# Nanobody design against a bacterial flavin reductase-like protein

A loop tryptophan marked this site on the target, a bacterial flavin reductase like domain-containing protein. The surface also included a short stretch of strand, parts of helices, and loops bearing arginines and leucines.

Target sequence: MVEVDILKLSLNPVDTWMNKWFLLTAGTYDDCNMMTVSWGSMGCIWDKPMVQIMVRPQRHTYKYTEKSDSFTLCGFPEKYREALNTLGTLSGRNGWKLAKTNLTLKPSVRVSAPSYNEAFLILECRKLYYQDLNPGGFLDRTIQKNYPLNDYHRIYFGEIVGAFVQK

Starting nanobody: QVQLVESGGALVQPGGSLRLSCAASGFTFNSYDWRWYRQAPGKEREWVAGIDSVEDYTSYEDSVKGRFTISRDDARNTVYLQMNSLKPEDTAVYYCAKVGPEFAPGRKEYWGQGTQVTVSS

Predicted complex (target, then binder):
């Protein structure tokens, strides 16, 4: 893994979120949780390179995104698709779900939240702000169909403080 | 081929109870959310209850909260709706549905054929 200037990173954010996914990880190396995510964004806000991640309040990872000052987003080669399926469908509440995969933790360089040795892309993020989705703001009323449990996502705004790619 | 089959609908008196079942086949059970909907004659289908596949979290529409309970049996690939203290306004065709994981592209909804519940004196 090699650190890169985020301004020189070549990435299709829509394809990556929608089709390749990210693994969201929060906590510390010794006490973390993770989940597969495909809803989010990246860009520039407050003159900072930014991501927006979305977590429903009932997810086990939510406890970690709430208490931690950082998180990581990791992208993986296609051969790890099954690992990402597992991590997106099992809860860490019932045990260490990473052990059911072929992924291994890696300490991060700039943040406390860990990354993975098998990632081709690592974004290390510092948490700056959060906002809960307000259903009163759904101008397209069909969006409500994603929330029959009234489990509106909390959106975390994270500054990208380190970007790493596989050489 | 995926299939959902509801059962347990009946005619009952106000204050009575029913247990609906929805048996699934052709699915990977633990990868999907379960939901119950209902549709009264001349009305749109409305959400009643749901269970999150990842966290086993349940939620209910306000008019049924405290009276209805959703549960699942992974070994039987079945979801249940226990309905207590039934009222005439609960009269509807009840449908179960399964919804794919949030991260999977094109989150598909699968529906059963429905089971009739009638509450009248």
């Amino acid at each position: 893994m090699v650190e890169v200037d985020i301004l020189k990173l070549s990435l299709n954010p829509v394809d990556t979120w929608m089709n390749k996914w990210f693994l969201l990880t929060a906590g510390t190396y010794d006490d973390c949780n993770m989940m597969t995510v495909s809803w989010g964004s990246m860009g520039c806000i407050w003159d900072k390179p930014m991501v927006q991640i979305m977590v429903r309040p009932q997810r086990h990872t939510y406890k970690y995104t709430e208490k931690s000052d950082s998180f990581t987003l990791c992208g993986f080669p296609e051969k790890y698709r099954e690992a990402l399926n597992t991590l997106g469908t099992l809860s860490g509440r019932n045990g260490w779900k990473l052990a059911k995969t072929n992924l291994t933790l890696k300490p991060s360089v700039r943040v406390s939240a860990p990354s993975y040795n098998e990632a081709f892309l690592i974004l290390e993020c510092r948490k700056l702000y959060y906002q809960d989705l307000n259903p009163g703001g759904f101008l397209d009323r069909t969006i409500q169909k994603n929330y029959p449990l009234n489990d509106y996502h909390r959106i975390y705004f994270g500054e990208i403080v380190g970007a790493f790619v596989q050489k | 081929q995926v299939q959902l089959v509801e059962s347990g609908g009946a005619l009952v008196q106000p204050g009575g109870s029913l247990r609906l079942s929805c048996a699934a086949s052709g699915f990977t059970f633990n990868s999907y959310d379960w939901r119950w909907y209902r549709q009264a004659p001349g009305k749109e289908r409305e959400w009643v209850a749901g269970i999150d596949s990842v966290e086993d979290y349940t939620s209910y529409e306000d008019s049924v909260k405290g009276r209805f309970t959703i549960s699942r049996d992974d070994a039987r690939n079945t979801v249940y709706l226990q309905m207590n203290s039934l009222k005439p306004e609960d009269t509807a065709v009840y449908y179960c549905a399964k919804v794919g994981p949030e991260f999977a592209p094109g989150r598909k909804e699968y529906w059963g054929q429905g089971t009739q519940v009638t509450v009248s004196s």

All structures and binding outcomes described here were computed, and none was measured in an assay. Residues are numbered sequentially along each chain, with no antibody scheme. Each candidate was compared with its parent sequence, the best design up to that point.

## CDR3 and the target's W21

Candidate 1 carried A104->W in CDR3, where the alanine had only grazed the target's W21. Predicted affinity increased, and the edit was kept. The new tryptophan lay against W21 and hydrogen-bonded to the target's N85, probably helping because an indole offers both a broad face and a hydrogen-bond donor.

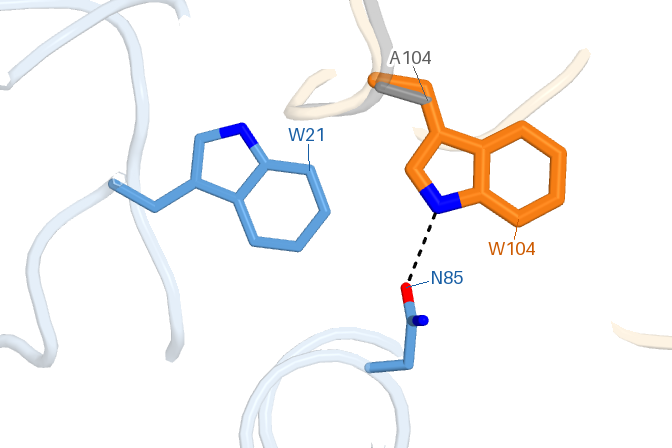
A104->W is shown with the old side chain in gray, the new one in orange, and target residues W21 and N85 in blue. Here and below, any dashes link polar atoms that lie close in one sampled model; the text counts only contacts that most of the models share.

## The CDR loops around the target's R59 and T89

Candidate 2 combined F29->S, D52->E, W104->Q and G106->R. In CDR1, F29 had rested on the target's T89. In CDR2, D52 had bonded to the target's Q58 and R59 near the like-charged D151. W104 had met W21 and N85, while G106 had no lasting partner. The combination came out behind in the prediction and was dropped. E52 preserved the aspartate's interactions and reached the target's L149, Q104 held N85 but lost W21, and neither S29 nor R106 engaged the target. Losing the indole may have mattered, but no edit was isolated.

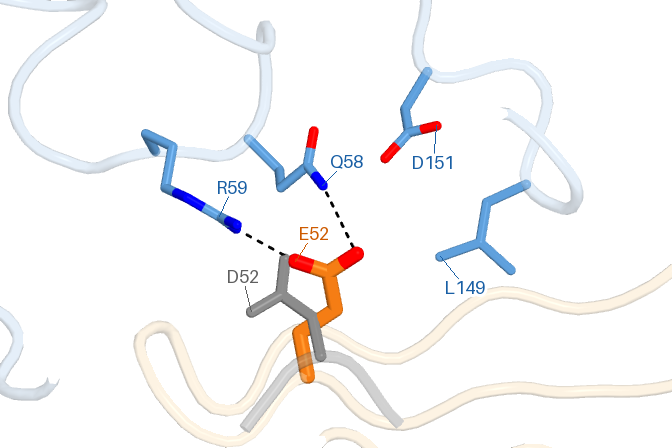
D52->E is shown with target residues Q58, R59, L149 and D151.

Candidate 3 made F29->S alone, removing the ring that had touched the target's T89. The predicted effect was positive, and S29 joined the parent sequence. The serine found no stable partner, and the binder's V54 lost contact with the target's R59, so the contacts did not explain the gain. The result did suggest that candidate 2 had suffered from its other edits or from their combination.

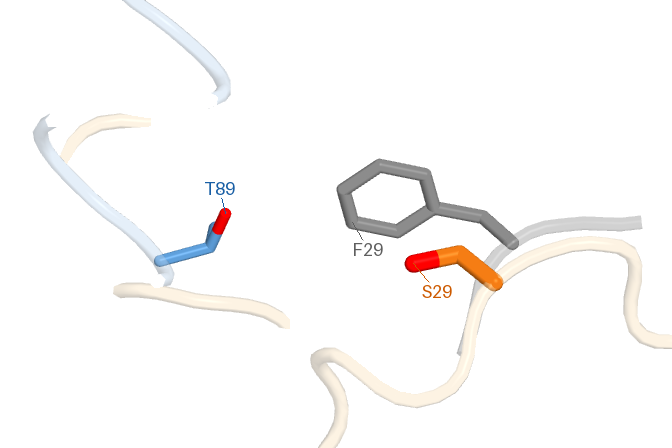
F29->S is shown beside target residue T89.

Candidate 4 introduced V54->I in CDR2. The valine had sat against the target's T89, L90 and S91, with a backbone hydrogen bond to R93. This was a better predicted binder and became the parent sequence. Isoleucine kept the packing without that bond, while the binder's W104 shifted from W21 to T89. The extra carbon may have filled the space along this target loop more snugly.

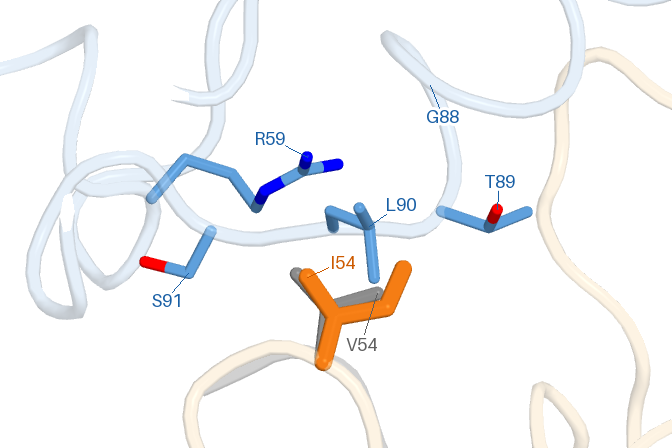
V54->I is shown among target residues R59, G88, T89, L90 and S91.

## The flank of CDR3

Candidate 5 reversed a charge with R107->D, at a position with no persistent target contact in the parent sequence. Predicted affinity was essentially unchanged, and R107 stayed. The aspartate also made no lasting contact, which probably explained the indifference, although the binder's W104 moved from T89 back to W21.

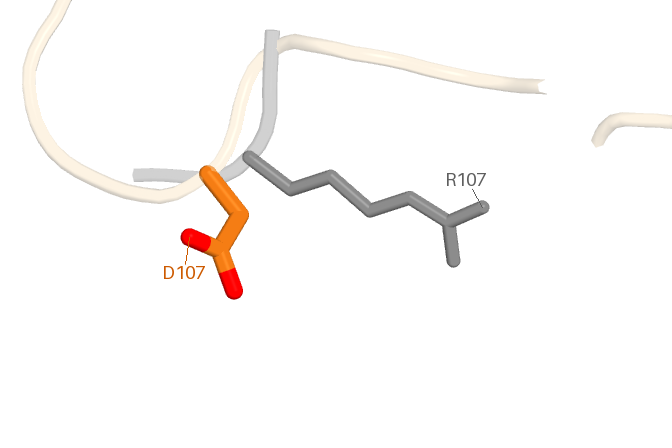
R107->D is shown with no target residue near enough to draw.

## CDR2 along the target's Q58, H60 and L149

Candidate 6 shortened an acid with E55->D. The glutamate had lain along the target's Q58, R59 and H60, forming a salt bridge with R59 and hydrogen bonds to S91 and the H60 backbone. Its own backbone had bonded to R93. The result was a predicted loss, so E55 remained. Aspartate made salt bridges with R59 and R93 and still bonded to S91, but no longer reached H60. Charge alone was apparently insufficient without the glutamate's length.

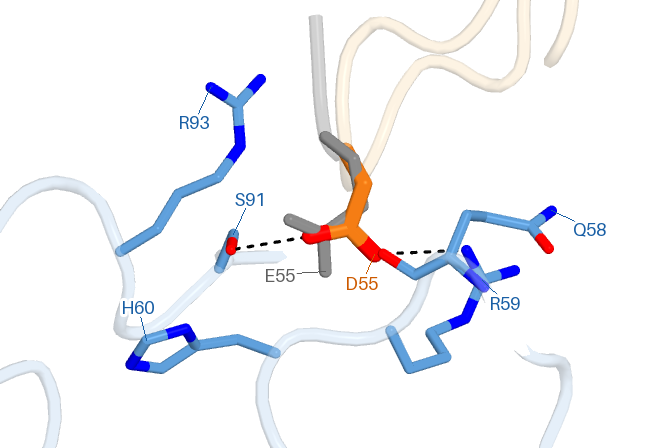
E55->D is shown with target residues Q58, R59, H60, S91 and R93.

In candidate 7, S59->G removed a binder side chain that had only brushed the target's L149. The prediction came out about level, and the edit was not adopted here. Glycine was just as marginal a neighbor of L149, suggesting that the hydroxyl had contributed little.

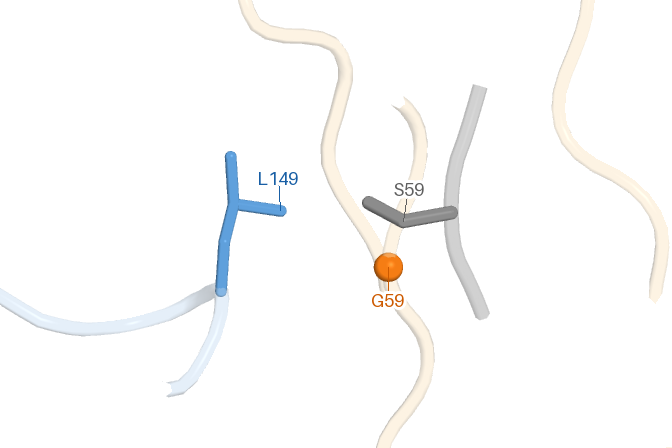
S59->G is shown beside target residue L149.

Candidate 8 brought together D52->E, S53->A, Y57->M and S59->G. In the parent sequence, Y57 had leaned on and hydrogen-bonded to the target's Q58. D52 had only skimmed Q58, as S59 had L149, and S53 had no regular partner. This candidate came out ahead in the prediction, and all four edits were carried forward. M57 touched both Q58 and L149, whereas E52 and G59 stayed peripheral and A53 remained out of contact. A flexible, nonpolar methionine plausibly suited the leucine, but the gain could be assigned only to the group.

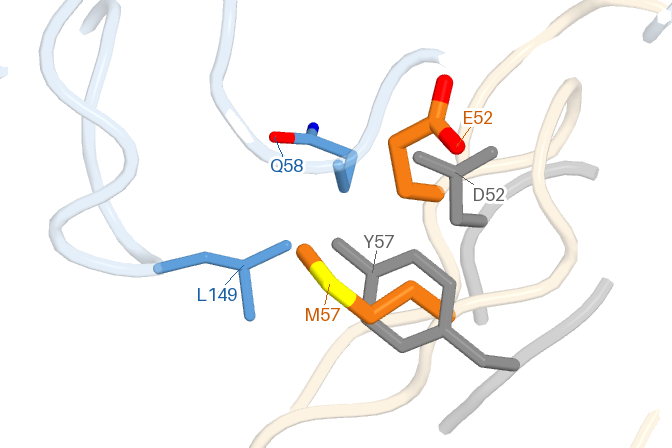
Y57->M and D52->E are shown with target residues Q58 and L149.

Candidate 9 carried T58->L, where the binder's threonine had made glancing contact with the target's L149. The predicted effect was neutral, leaving the parent sequence as it was. Leucine engaged L149 no more closely, so its added nonpolar surface probably went unused.

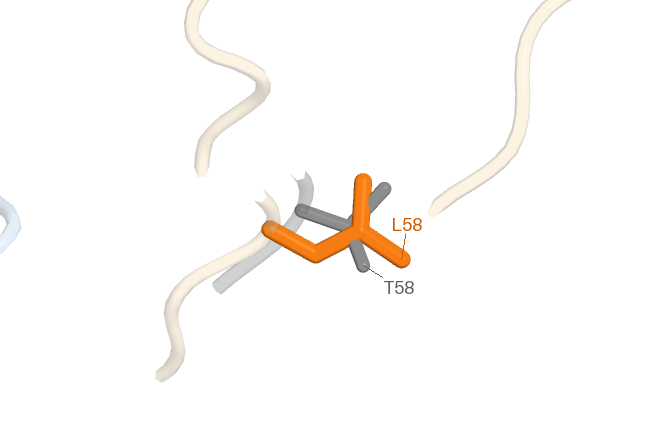
T58->L is shown with no target residue within drawing range.

Candidate 10 made E55->H. By then the glutamate had salt bridges to the target's R59 and R93, alongside its hydrogen bonds to S91 and the H60 backbone. Predicted affinity decreased sharply, and the edit was discarded. Histidine bonded to the Q58 backbone but gave up the salt bridges and the bonds to H60 and S91, and the binder's M57 slipped off L149. Together with the aspartate result, this implied that both negative charge and reach mattered.

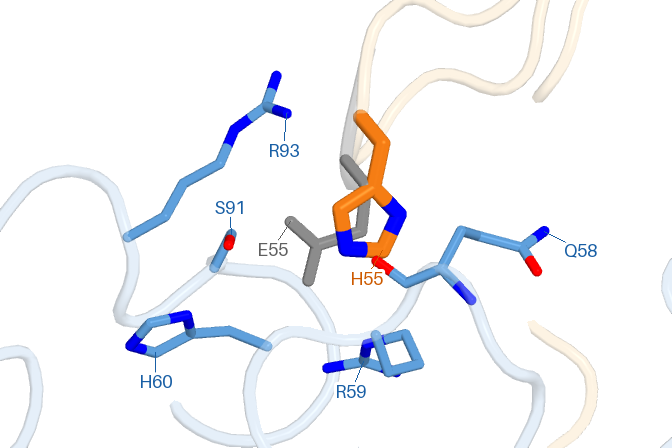
E55->H is shown among target residues Q58, R59, H60, S91 and R93.

## CDR3 around the target's T36, S38 and R56

Candidate 11 introduced F103->L. The phenylalanine had nestled among the target's W21, T36, N85, G88 and T89, with backbone hydrogen bonds to W21 and S38. Predicted binding held roughly steady, and F103 was retained. Leucine touched W21, T36, V37 and G88 and kept the S38 bond, while the binder's E102 gained a backbone bond to S38. A nonpolar side chain of similar size seemed able to stand in for the ring.

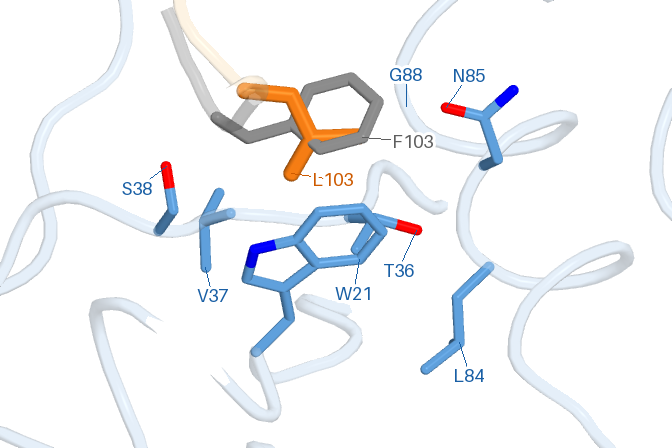
F103->L is shown with target residues including W21, T36, V37, S38 and G88.

Candidate 12 placed a larger ring in the same pocket between W21 and T89, with F103->W. It was a far poorer predicted binder and was set aside. Tryptophan touched the same pocket residues as phenylalanine but lost the backbone bond to S38. Its bulk may have kept the loop from seating properly.

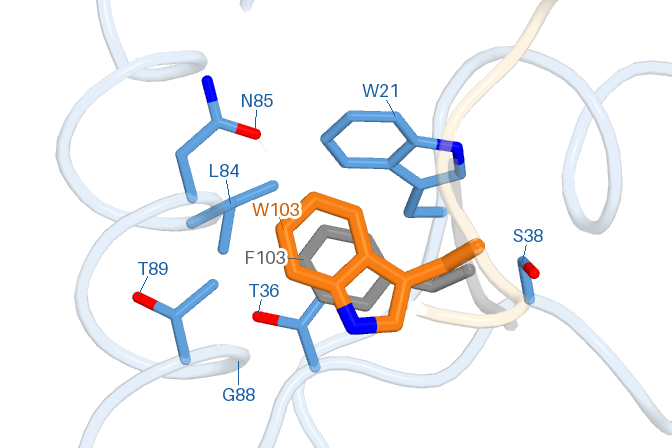
F103->W is shown with target residues including W21, T36, S38, N85 and T89.

Candidate 13 exchanged that pocket-filling phenyl ring for an amide through F103->Q. A large predicted loss followed, and the parent sequence stood. Glutamine preserved the backbone bonds, yet its packing shrank to the target's W21 and G88. A polar group was probably costly to bury here, and the backbone bonds could not compensate.

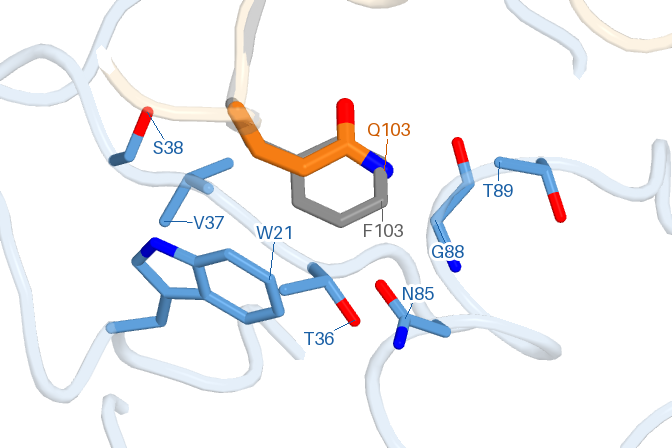
F103->Q is shown with target residues including W21, T36, S38 and G88.

Candidate 14 carried E102->Y. This glutamate had formed a salt bridge with the target's R56 and a hydrogen bond to H153, and had held W39 through packing and a backbone bond. The predicted effect was strongly negative, so E102 stayed. Tyrosine lay against S38 and W39 and bonded to the S38 backbone, but lost R56 and H153. The neighboring F103 also lost its S38 bond and N85 contact. The neutral ring likely both removed a charged anchor and disturbed the loop.

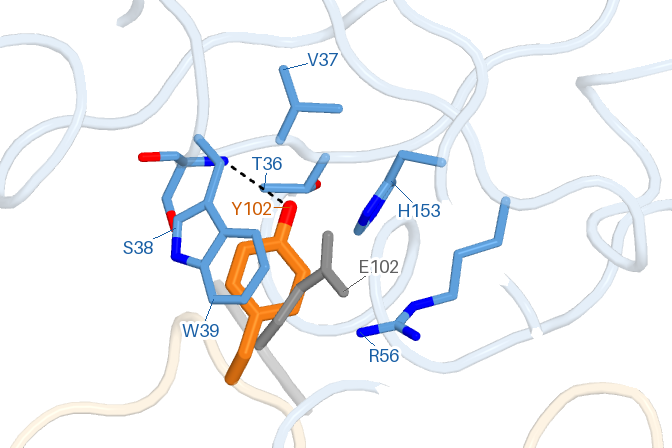
E102->Y is shown with target residues including S38, W39, R56 and H153.

Candidate 15 made F103->G, deleting the side chain that had contacted the target's W21, T36, N85, G88 and T89. It came out far behind in the prediction and was not kept. Only the backbone bond to S38 survived at this position, and the binder's E102, E55 and M57 also lost contacts. An empty pocket and a looser loop were the likely causes.

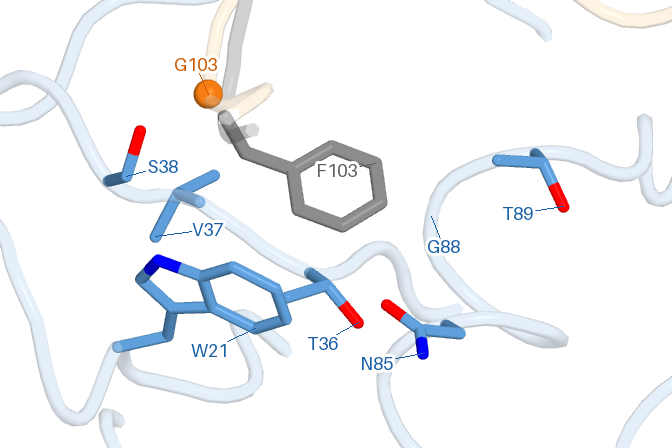
F103->G is shown with target residues including W21, T36, S38, G88 and T89.

## The whole interface

The best design overall was candidate 8, which carried F29->S, D52->E, S53->A, V54->I, Y57->M, S59->G and A104->W. It was a far better predicted binder than the starting nanobody, and its interface was modelled with confidence.

Final sequence: QVQLVESGGALVQPGGSLRLSCAASGFTSNSYDWRWYRQAPGKEREWVAGIEAIEDMTGYEDSVKGRFTISRDDARNTVYLQMNSLKPEDTAVYYCAKVGPEFWPGRKEYWGQGTQVTVSS

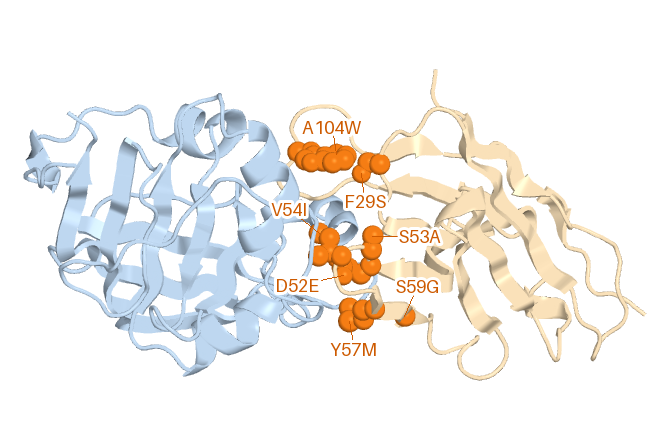
The final complex is shown with the target in pale blue, the binder in pale orange, and side chains that differ from the start as orange spheres.

The predictions favored a binder anchored at positions 55, 102 and 103. Glutamate at 55 paired with the target's R59 and R93 while reaching H60 and S91, and glutamate at 102 engaged R56 and H153. Position 103 called for a nonpolar side chain of moderate bulk, either phenylalanine or leucine.

Around those anchors, the predictions preferred tryptophan at 104, isoleucine at 54 and, for unclear reasons, serine at 29. M57 was favored only as part of a group, and joined the binder's R35 and W47 around the target's P148 and L149. Single edits at binder positions 58, 59 and 107 made little predicted difference. The changes to avoid were shortening the acid at 55, replacing either anchoring glutamate with a ring, and making 103 oversized, polar or empty.